The surface of interest on the target, a DUF7718 domain-containing protein from unclassified Candidatus Micrarchaeota, was a patch where strands lie beside a helical stretch, mixing hydrophobic and charged side chains. The binder was a 119-residue nanobody. All structures and changes in binding came from a computational model judging predicted interfaces, and none was measured.

Target sequence: MEKKKGKIVVSDGAIIHWEKEFAGRPPKMVGFSVSLVASGLKGGPCVWRADTSHGFAHEHQEWNGLRIPLRGKDYNKLYENCLEKISENHRRYMELFKEKRQEK

Starting nanobody: EVQLVESGGGLVQPGRSLTLSCAASGFDLGKNRMGWYRQAPGKQRELVAAILFRRTTYADSVKGRFTISRDNAKNSIYLQMNSLRPEDTALYYCARSNTLDRLGKMDVWGQGTQVTVSS

A model of the two together, with the target as the first chain:
Amino acid sequence: MEKKKGKIVVSDGAIIHWEKEFAGRPPKMVGFSVSLVASGLKGGPCVWRADTSHGFAHEHQEWNGLRIPLRGKDYNKLYENCLEKISENHRRYMELFKEKRQEK
Amino acid sequence: EVQLVESGGGLVQPGRSLTLSCAASGFDLGKNRMGWYRQAPGKQRELVAAILFRRTTYADSVKGRFTISRDNAKNSIYLQMNSLRPEDTALYYCARSNTLDRLGKMDVWGQGTQVTVSS
């Protein structure tokens, strides 16, 4: 079991923290996590993430607490889809999280 | 070393087509927002087309005539330029954005390839 991790800058104030797990010979991706960190909001919270922690891919919407299954079995494609989703939606996700924080 | 190398420029007649290529080394082009920019003499460099994963964007002046594409196996992007006009004459650059969204700045540039559209 081999783990890799890193960061990707999405925009000024938004950073992805990712992790990937590989197993077997040749190595195959058997798990990942992708977290959208709102570095431009107080406390740098994670506002959205996707991971494979229960043997299937799912996303977490931190503004409403929902867990949504992601369809597909190809973890490389699912990981790339998550990056694309974040690149298109990160401002909306951060705004939803900010609004939820204000309700408290 | 991170590098971008453009090729495919040349002299063509108006109405003709040309394909530009940009090969990347030192990074995975398919995981980055990439773009084509152009600069005509005496003018500012302007965005022509950009690609991230399945999404593409185009300047209004080239929409419907130019197509950006990506080949991950060759770690390359392309610009298919159809129905070329004299006003498309410029030095064309390949560039990598420092962010995934479209508001980032370009942090890696190629040397450029000249496209001249003239009778």
């Amino acid at each position: 079991m081999e783990k890799k991790k890193g960061k990707i800058v999405v925009s000024d104030g938004a950073i992805i923290h990712w992790e990937k797990e590989f197993a077997g010979r040749p190595p195959k991706m058997v798990g990942f996590s992708v977290s959208l960190v709102a570095s431009g909001l107080k406390g740098g919270p994670c506002v959205w993430r996707a991971d494979t922690s229960h043997g299937f891919a799912h996303e977490h919407q931190e503004w409403n607490g929902l867990r949504i299954p992601l369809r597909g079995k190809d973890y490389n494609k699912l990981y790339e889809n998550c990056l694309e989703k974040i690149s298109e939606n990160h401002r909306r996700y951060m705004e939803l999280f900010k609004e939820k924080r204000q309700e408290k | 070393e991170v590098q971008l190398v453009e090729s495919g420029g040349g002299l063509v007649q108006p109405g003709r087509s040309l394909t530009l290529s940009c090969a990347a080394s030192g990074f995975d082009l398919g995981k980055n927002r990439m773009g084509w920019y152009r600069q005509a003499p005496g003018k500012q460099r302007e965005l022509v087309a950009a690609i991230l994963f399945r999404r593409t964007t185009y300047a209004d002046s080239v929409k419907g005539r130019f197509t950006i594409s990506r080949d991950n196996a060759k770690n390359s992007i392309y610009l298919q330029m159809n129905s070329l006009r004299p006003e498309d004459t410029a030095l064309y650059y390949c560039a990598r954005s420092n962010t995934l969204d479209r508001l980032g700045k370009m942090d890696v540039w190629g040397q450029g390839t000249q496209v001249t559209v003239s009778s």

Numbering ran sequentially along each chain, not by an antibody scheme, and every edit was to the binder. The starting design, which the model could not place reliably on the target, was the first running best.

With F53Y in CDR2 and N98F in CDR3 installed, the nanobody was predicted to be an inferior binder. One edit added a hydroxyl to a ring, and the other replaced a small amide with an aromatic group. Neither design had a dependable pose, so contacts could not explain the loss.

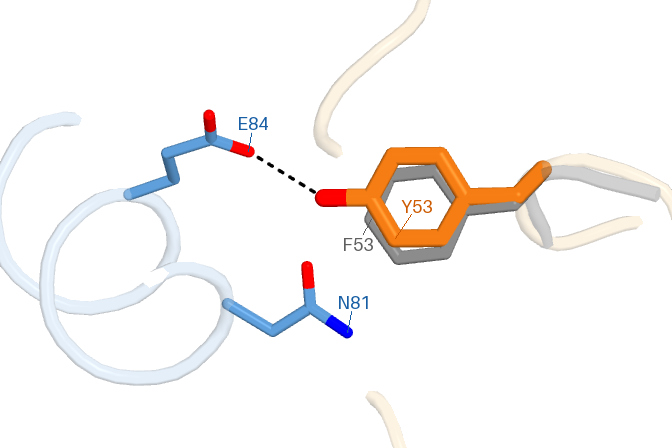
F53Y near target N81 and E84, the old binder laid onto the new pose, with the old side chain gray, the new one orange and target residues blue. Here and below, any dashes link polar atoms that lie close in one sampled model; some don't hold up in repeat predictions, and the text doesn't count them.

As a variant of the running best, D101F with L103E was a weaker predicted binder. This mutant moved a negative charge along CDR3 and traded a leucine for a bulkier ring. Its placement stayed uncertain, leaving the cause open.

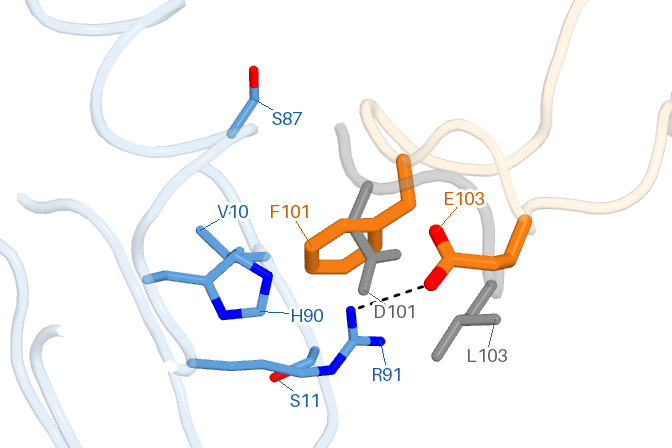
D101F and L103E with target V10, S11, S87, H90 and R91.

For the mutant pairing F53R with L103E, computed binding strength shrank. Two hydrophobic loop residues became charged, which generally makes burial costlier, but no trustworthy contacts were available to support that reading.

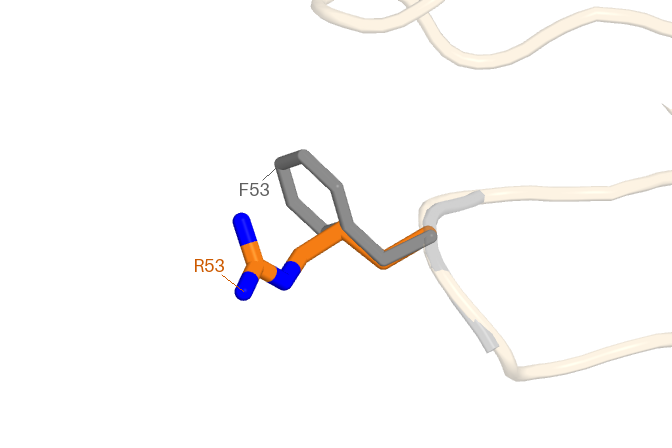
F53R, the old binder laid onto the new pose, with no target residue near enough to draw.

F53W with L100V made the nanobody stick less tightly in the model. The CDR2 ring grew and the CDR3 side chain shortened. Both stayed hydrophobic, so shape may have mattered, though the binding mode was unresolved.

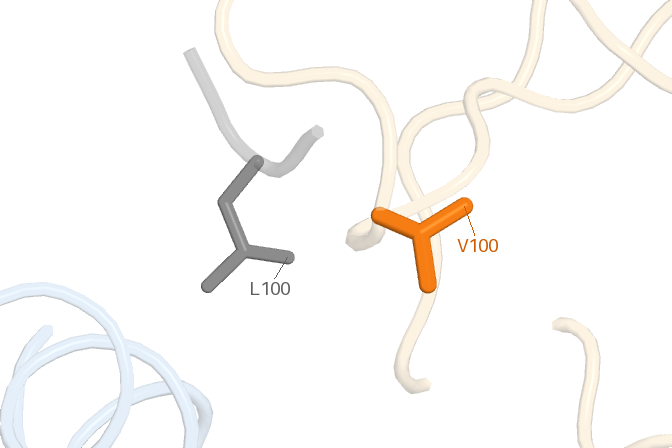
L100V, the old binder laid onto the new pose, with no target residue in drawing range.

Against F53Y with L100F, the running best remained the better predicted binder. Tyrosine returned at position 53, this time with an aromatic ring at 100. No settled pose emerged to show which edit was costly.

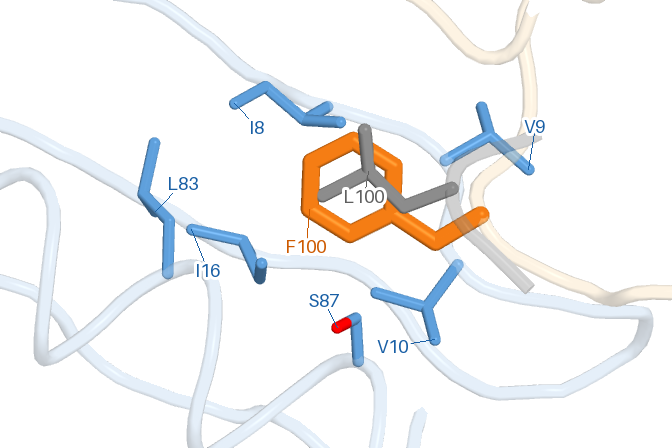
L100F among target I8, V9, V10, I16, L83 and S87.

With T99M and L100E installed, the binder was computed to be inferior. CDR3 gained a flexible thioether and exchanged a leucine for a carboxylate. The docking was again too doubtful to supply a reason.

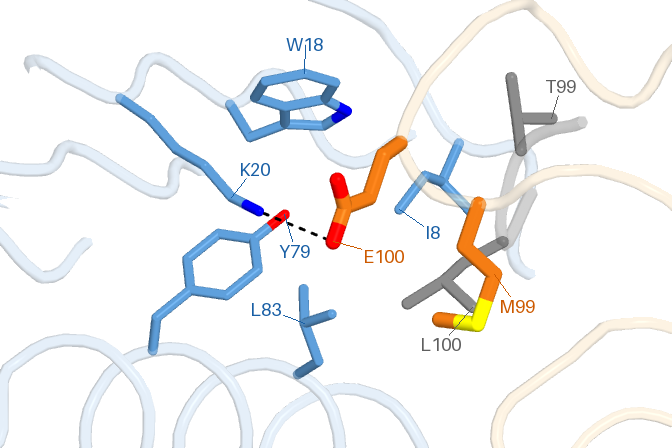
T99M and L100E near target I8, W18, K20, Y79 and L83, the old binder laid onto the new pose.

The mutant carrying R55H and T99L was a weaker modelled binder than the running best, still the starting design. It gave up a long cation in CDR2 and a hydroxyl in CDR3, with no reliable contacts to compare.

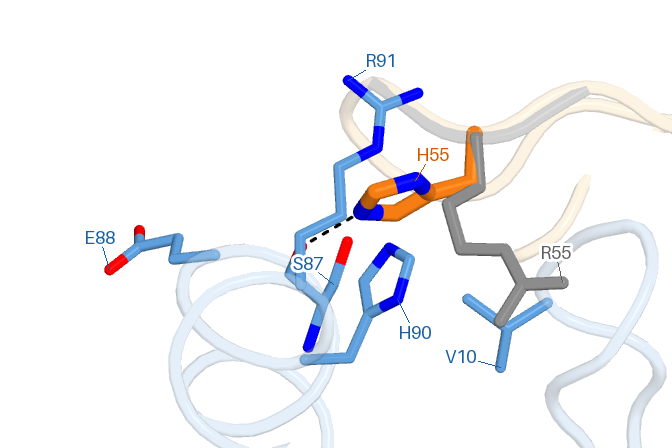
R55H near target V10, S87, E88, H90 and R91, the old binder laid onto the new pose.

For D28E with L103D, predicted binding strength grew, and both edits were carried forward. A credible pose appeared, in which binder D103 in CDR3 rested against target S11 and hydrogen-bonded to the backbone of target D12. Binder E28 in CDR1 had no consistent partner. The short carboxylate may have helped seat CDR3, although neither edit was tested alone.

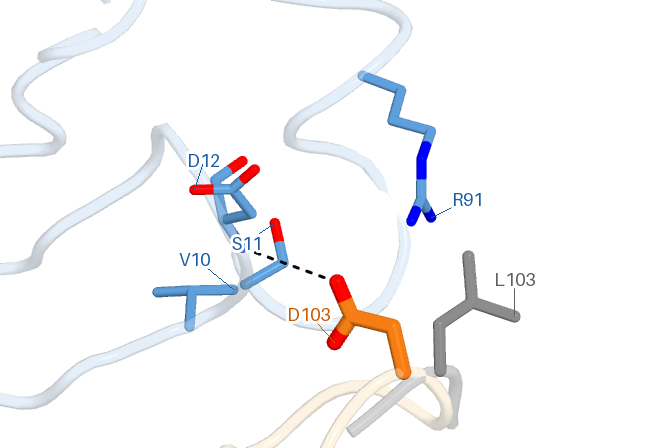
L103D with target V10, S11, D12 and R91.

Put simply, F53K with L100I made the new running best stick far less tightly in the prediction. Binder F53 had lain against target L83 and E84 on the helix. Binder L100 had nestled against target I8, V10 and S87, its backbone hydrogen-bonded to those of target V9 and V10. The mutant had no clear pose. Lysine probably replaced the ring poorly, and isoleucine, which branches nearer the backbone, may have fitted less well than leucine.

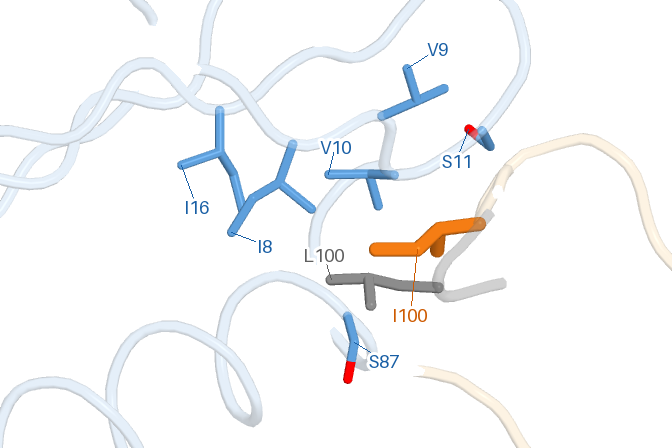
L100I near target I8, V9, V10, S11, I16 and S87, the mutant laid onto the earlier pose.

When F53H and R55Y went in, the running best was by far the better computed binder. Binder F53 had covered target L83 and E84, while binder R55 had formed a salt bridge with target E88. The mutant could not be placed with confidence. Histidine is more polar than phenylalanine and tyrosine has no positive charge, so either could have loosened the hold on the helix.

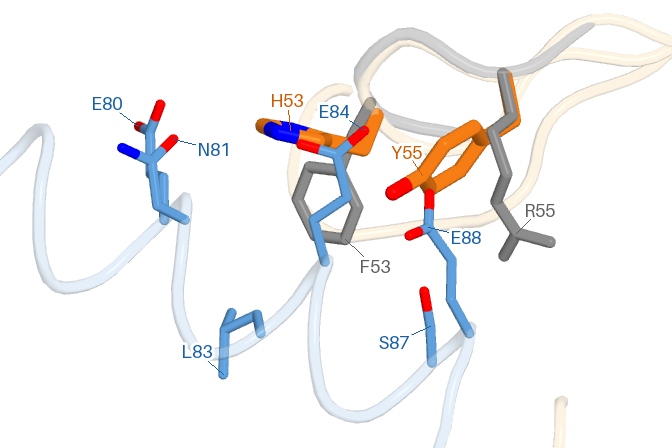
F53H and R55Y near target L83, E84, S87 and E88, the mutant laid onto the earlier pose.

With F53V and R54K installed, the binder was predicted to be far inferior. Beside the F53 ring, binder R54 had hydrogen-bonded to target N81 and paired with the charge of target E84. No dependable pose survived. Valine may have been too short to reach target L83, and lysine less able than arginine's broad guanidinium to serve both polar partners.

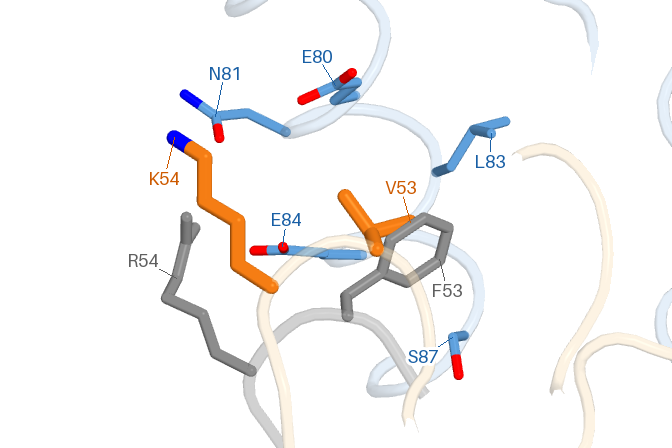
F53V and R54K with target E80, N81, L83, E84 and S87.

As a variant of the running best, K31L with D103L was about equally effective in the model, and was not kept. In CDR1, binder K31 had formed a salt bridge with target E80 while sitting near the like charge of target K20. L31 instead leaned on target E80 and L83. The restored binder L103 lost aspartate's contacts with target S11 and D12, while binder D101 picked up S11 and lost a hydrogen bond to target H90. Relief of the repulsion may have offset the lost polar bonds.

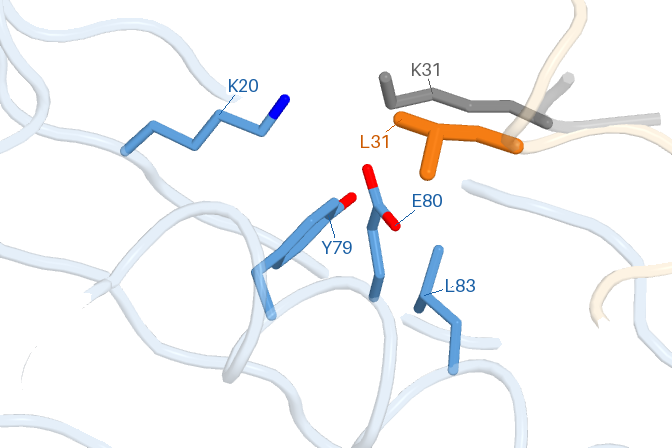
K31L with target K20, Y79, E80 and L83.

For K31Q with N98L, predicted binding strength grew greatly, and this mutant became the running best. Binder Q31 gave up lysine's salt bridge to target E80, but settled against target I8, Y79 and L83 and hydrogen-bonded to target K20 and Y79. Binder L98, like the asparagine before it, only grazed target V9.

Elsewhere, new salt bridges joined binder E28 to target K20 and binder framework residue R70 to target E80. Binder D101 took over the contact with target S11 from D103 and lost its hydrogen bond to target H90. A neutral amide plausibly turned target K20 from a repelling neighbor into a partner, though a contribution from N98L could not be excluded.

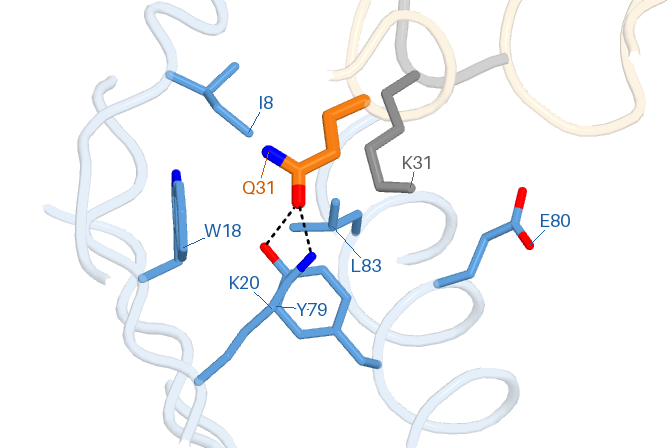
K31Q with target I8, W18, K20, Y79, E80 and L83.

Q31F with T99S made the modelled binder stick far less tightly. Binder Q31 had hydrogen-bonded to target K20 and Y79, and binder T99 had touched target V9 and S11. The mutant's position was uncertain. A phenyl ring cannot make those bonds and serine lacks threonine's methyl, so both edits may have cost something.

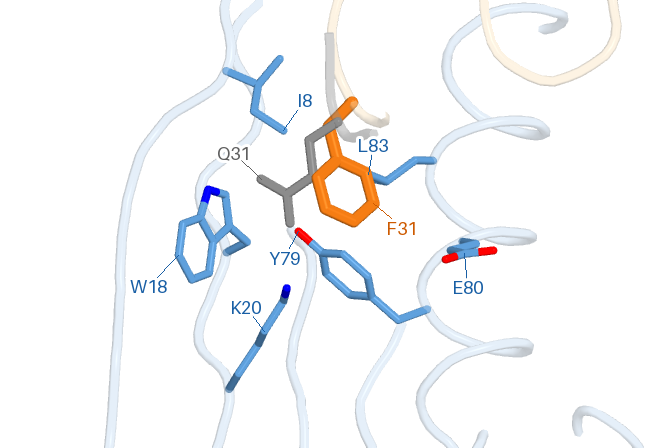
Q31F with target I8, W18, K20, Y79, E80 and L83.

When Q31F went in with D101G, the running best was much the better predicted binder. Binder D101 had shared a backbone hydrogen bond with target V10, touched target S11 and formed a salt bridge with target R91. The mutant lacked a convincing pose. Glycine removed the charge and may have slackened CDR3, on top of the lost amide at position 31. Q31F was suspect, but never isolated.

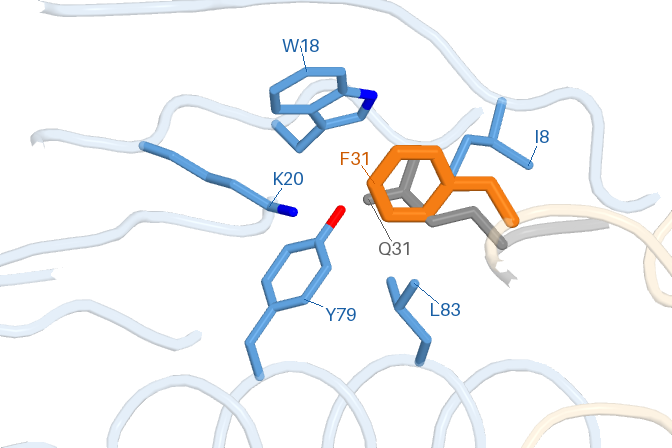
Q31F with target I8, W18, K20, Y79 and L83.

With T99I and D101V installed, the binder was computed to be far inferior. Binder T99 and D101 had lined the target strand from V9 to S11, and their replacements could not be located reliably. Nonpolar side chains probably suited target S11 poorly, and valine offered no charge to target R91.

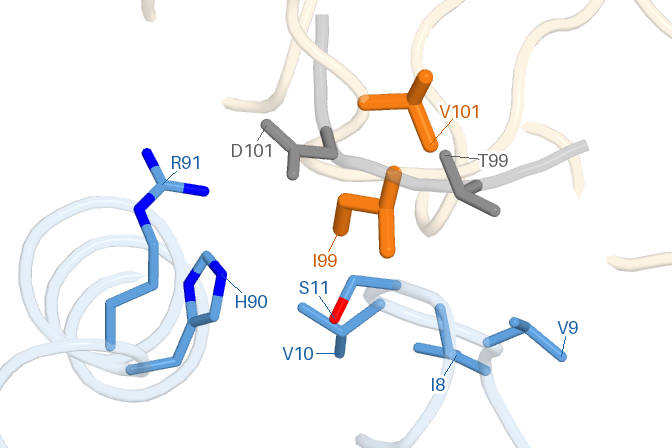
T99I and D101V with target I8, V9, V10, S11, H90 and R91.

As a variant of the running best, F53N with D101I was a far weaker predicted binder. Binder F53 had spread across target E80, L83 and E84, and binder D101 had paired with target R91. The model found no firm arrangement for the mutant, plausibly because it had lost both the ring's broad surface and the salt bridge.

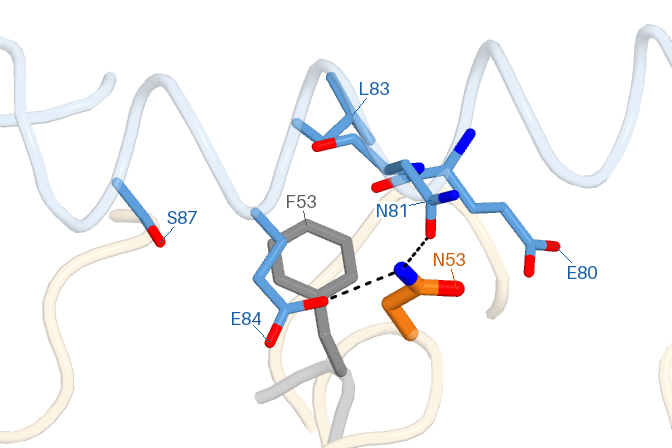
F53N with target E80, N81, L83, E84 and S87.

The best design overall carried D28E, K31Q, N98L and L103D. It was predicted to bind far better than the start, with moderate confidence in its interface.

Final sequence: EVQLVESGGGLVQPGRSLTLSCAASGFELGQNRMGWYRQAPGKQRELVAAILFRRTTYADSVKGRFTISRDNAKNSIYLQMNSLRPEDTALYYCARSLTLDRDGKMDVWGQGTQVTVSS

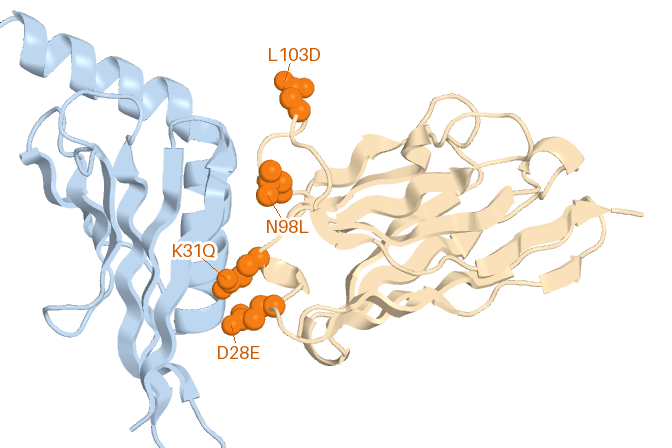
The whole final complex, target pale blue and binder pale orange, with side chains that differ from the start as orange spheres.

The predictions favored a binder that engaged strand and helix together. Binder T99, L100 and D101 ran along the target strand, with backbone hydrogen bonds to V9 and V10 and the leucine against I8 and V10. Binder F53 laid a hydrophobic ring on the helix, and a neutral amide at binder position 31 suited target K20 and Y79. Complementary charges surrounded these contacts: binder R54, R55 and R70 met target E84, E88 and E80, while binder E28 and D101 met target K20 and R91. Binder L98 and D103 had no clear role in the final interface.

Because edits came in pairs, the cautions about single positions remained inferences. The predictions favored avoiding a positive charge or a phenyl ring at binder position 31, and keeping F53, R54, R55, T99, L100 and D101. Every mutant that replaced one of those, even with a similar side chain, was predicted to bind more weakly.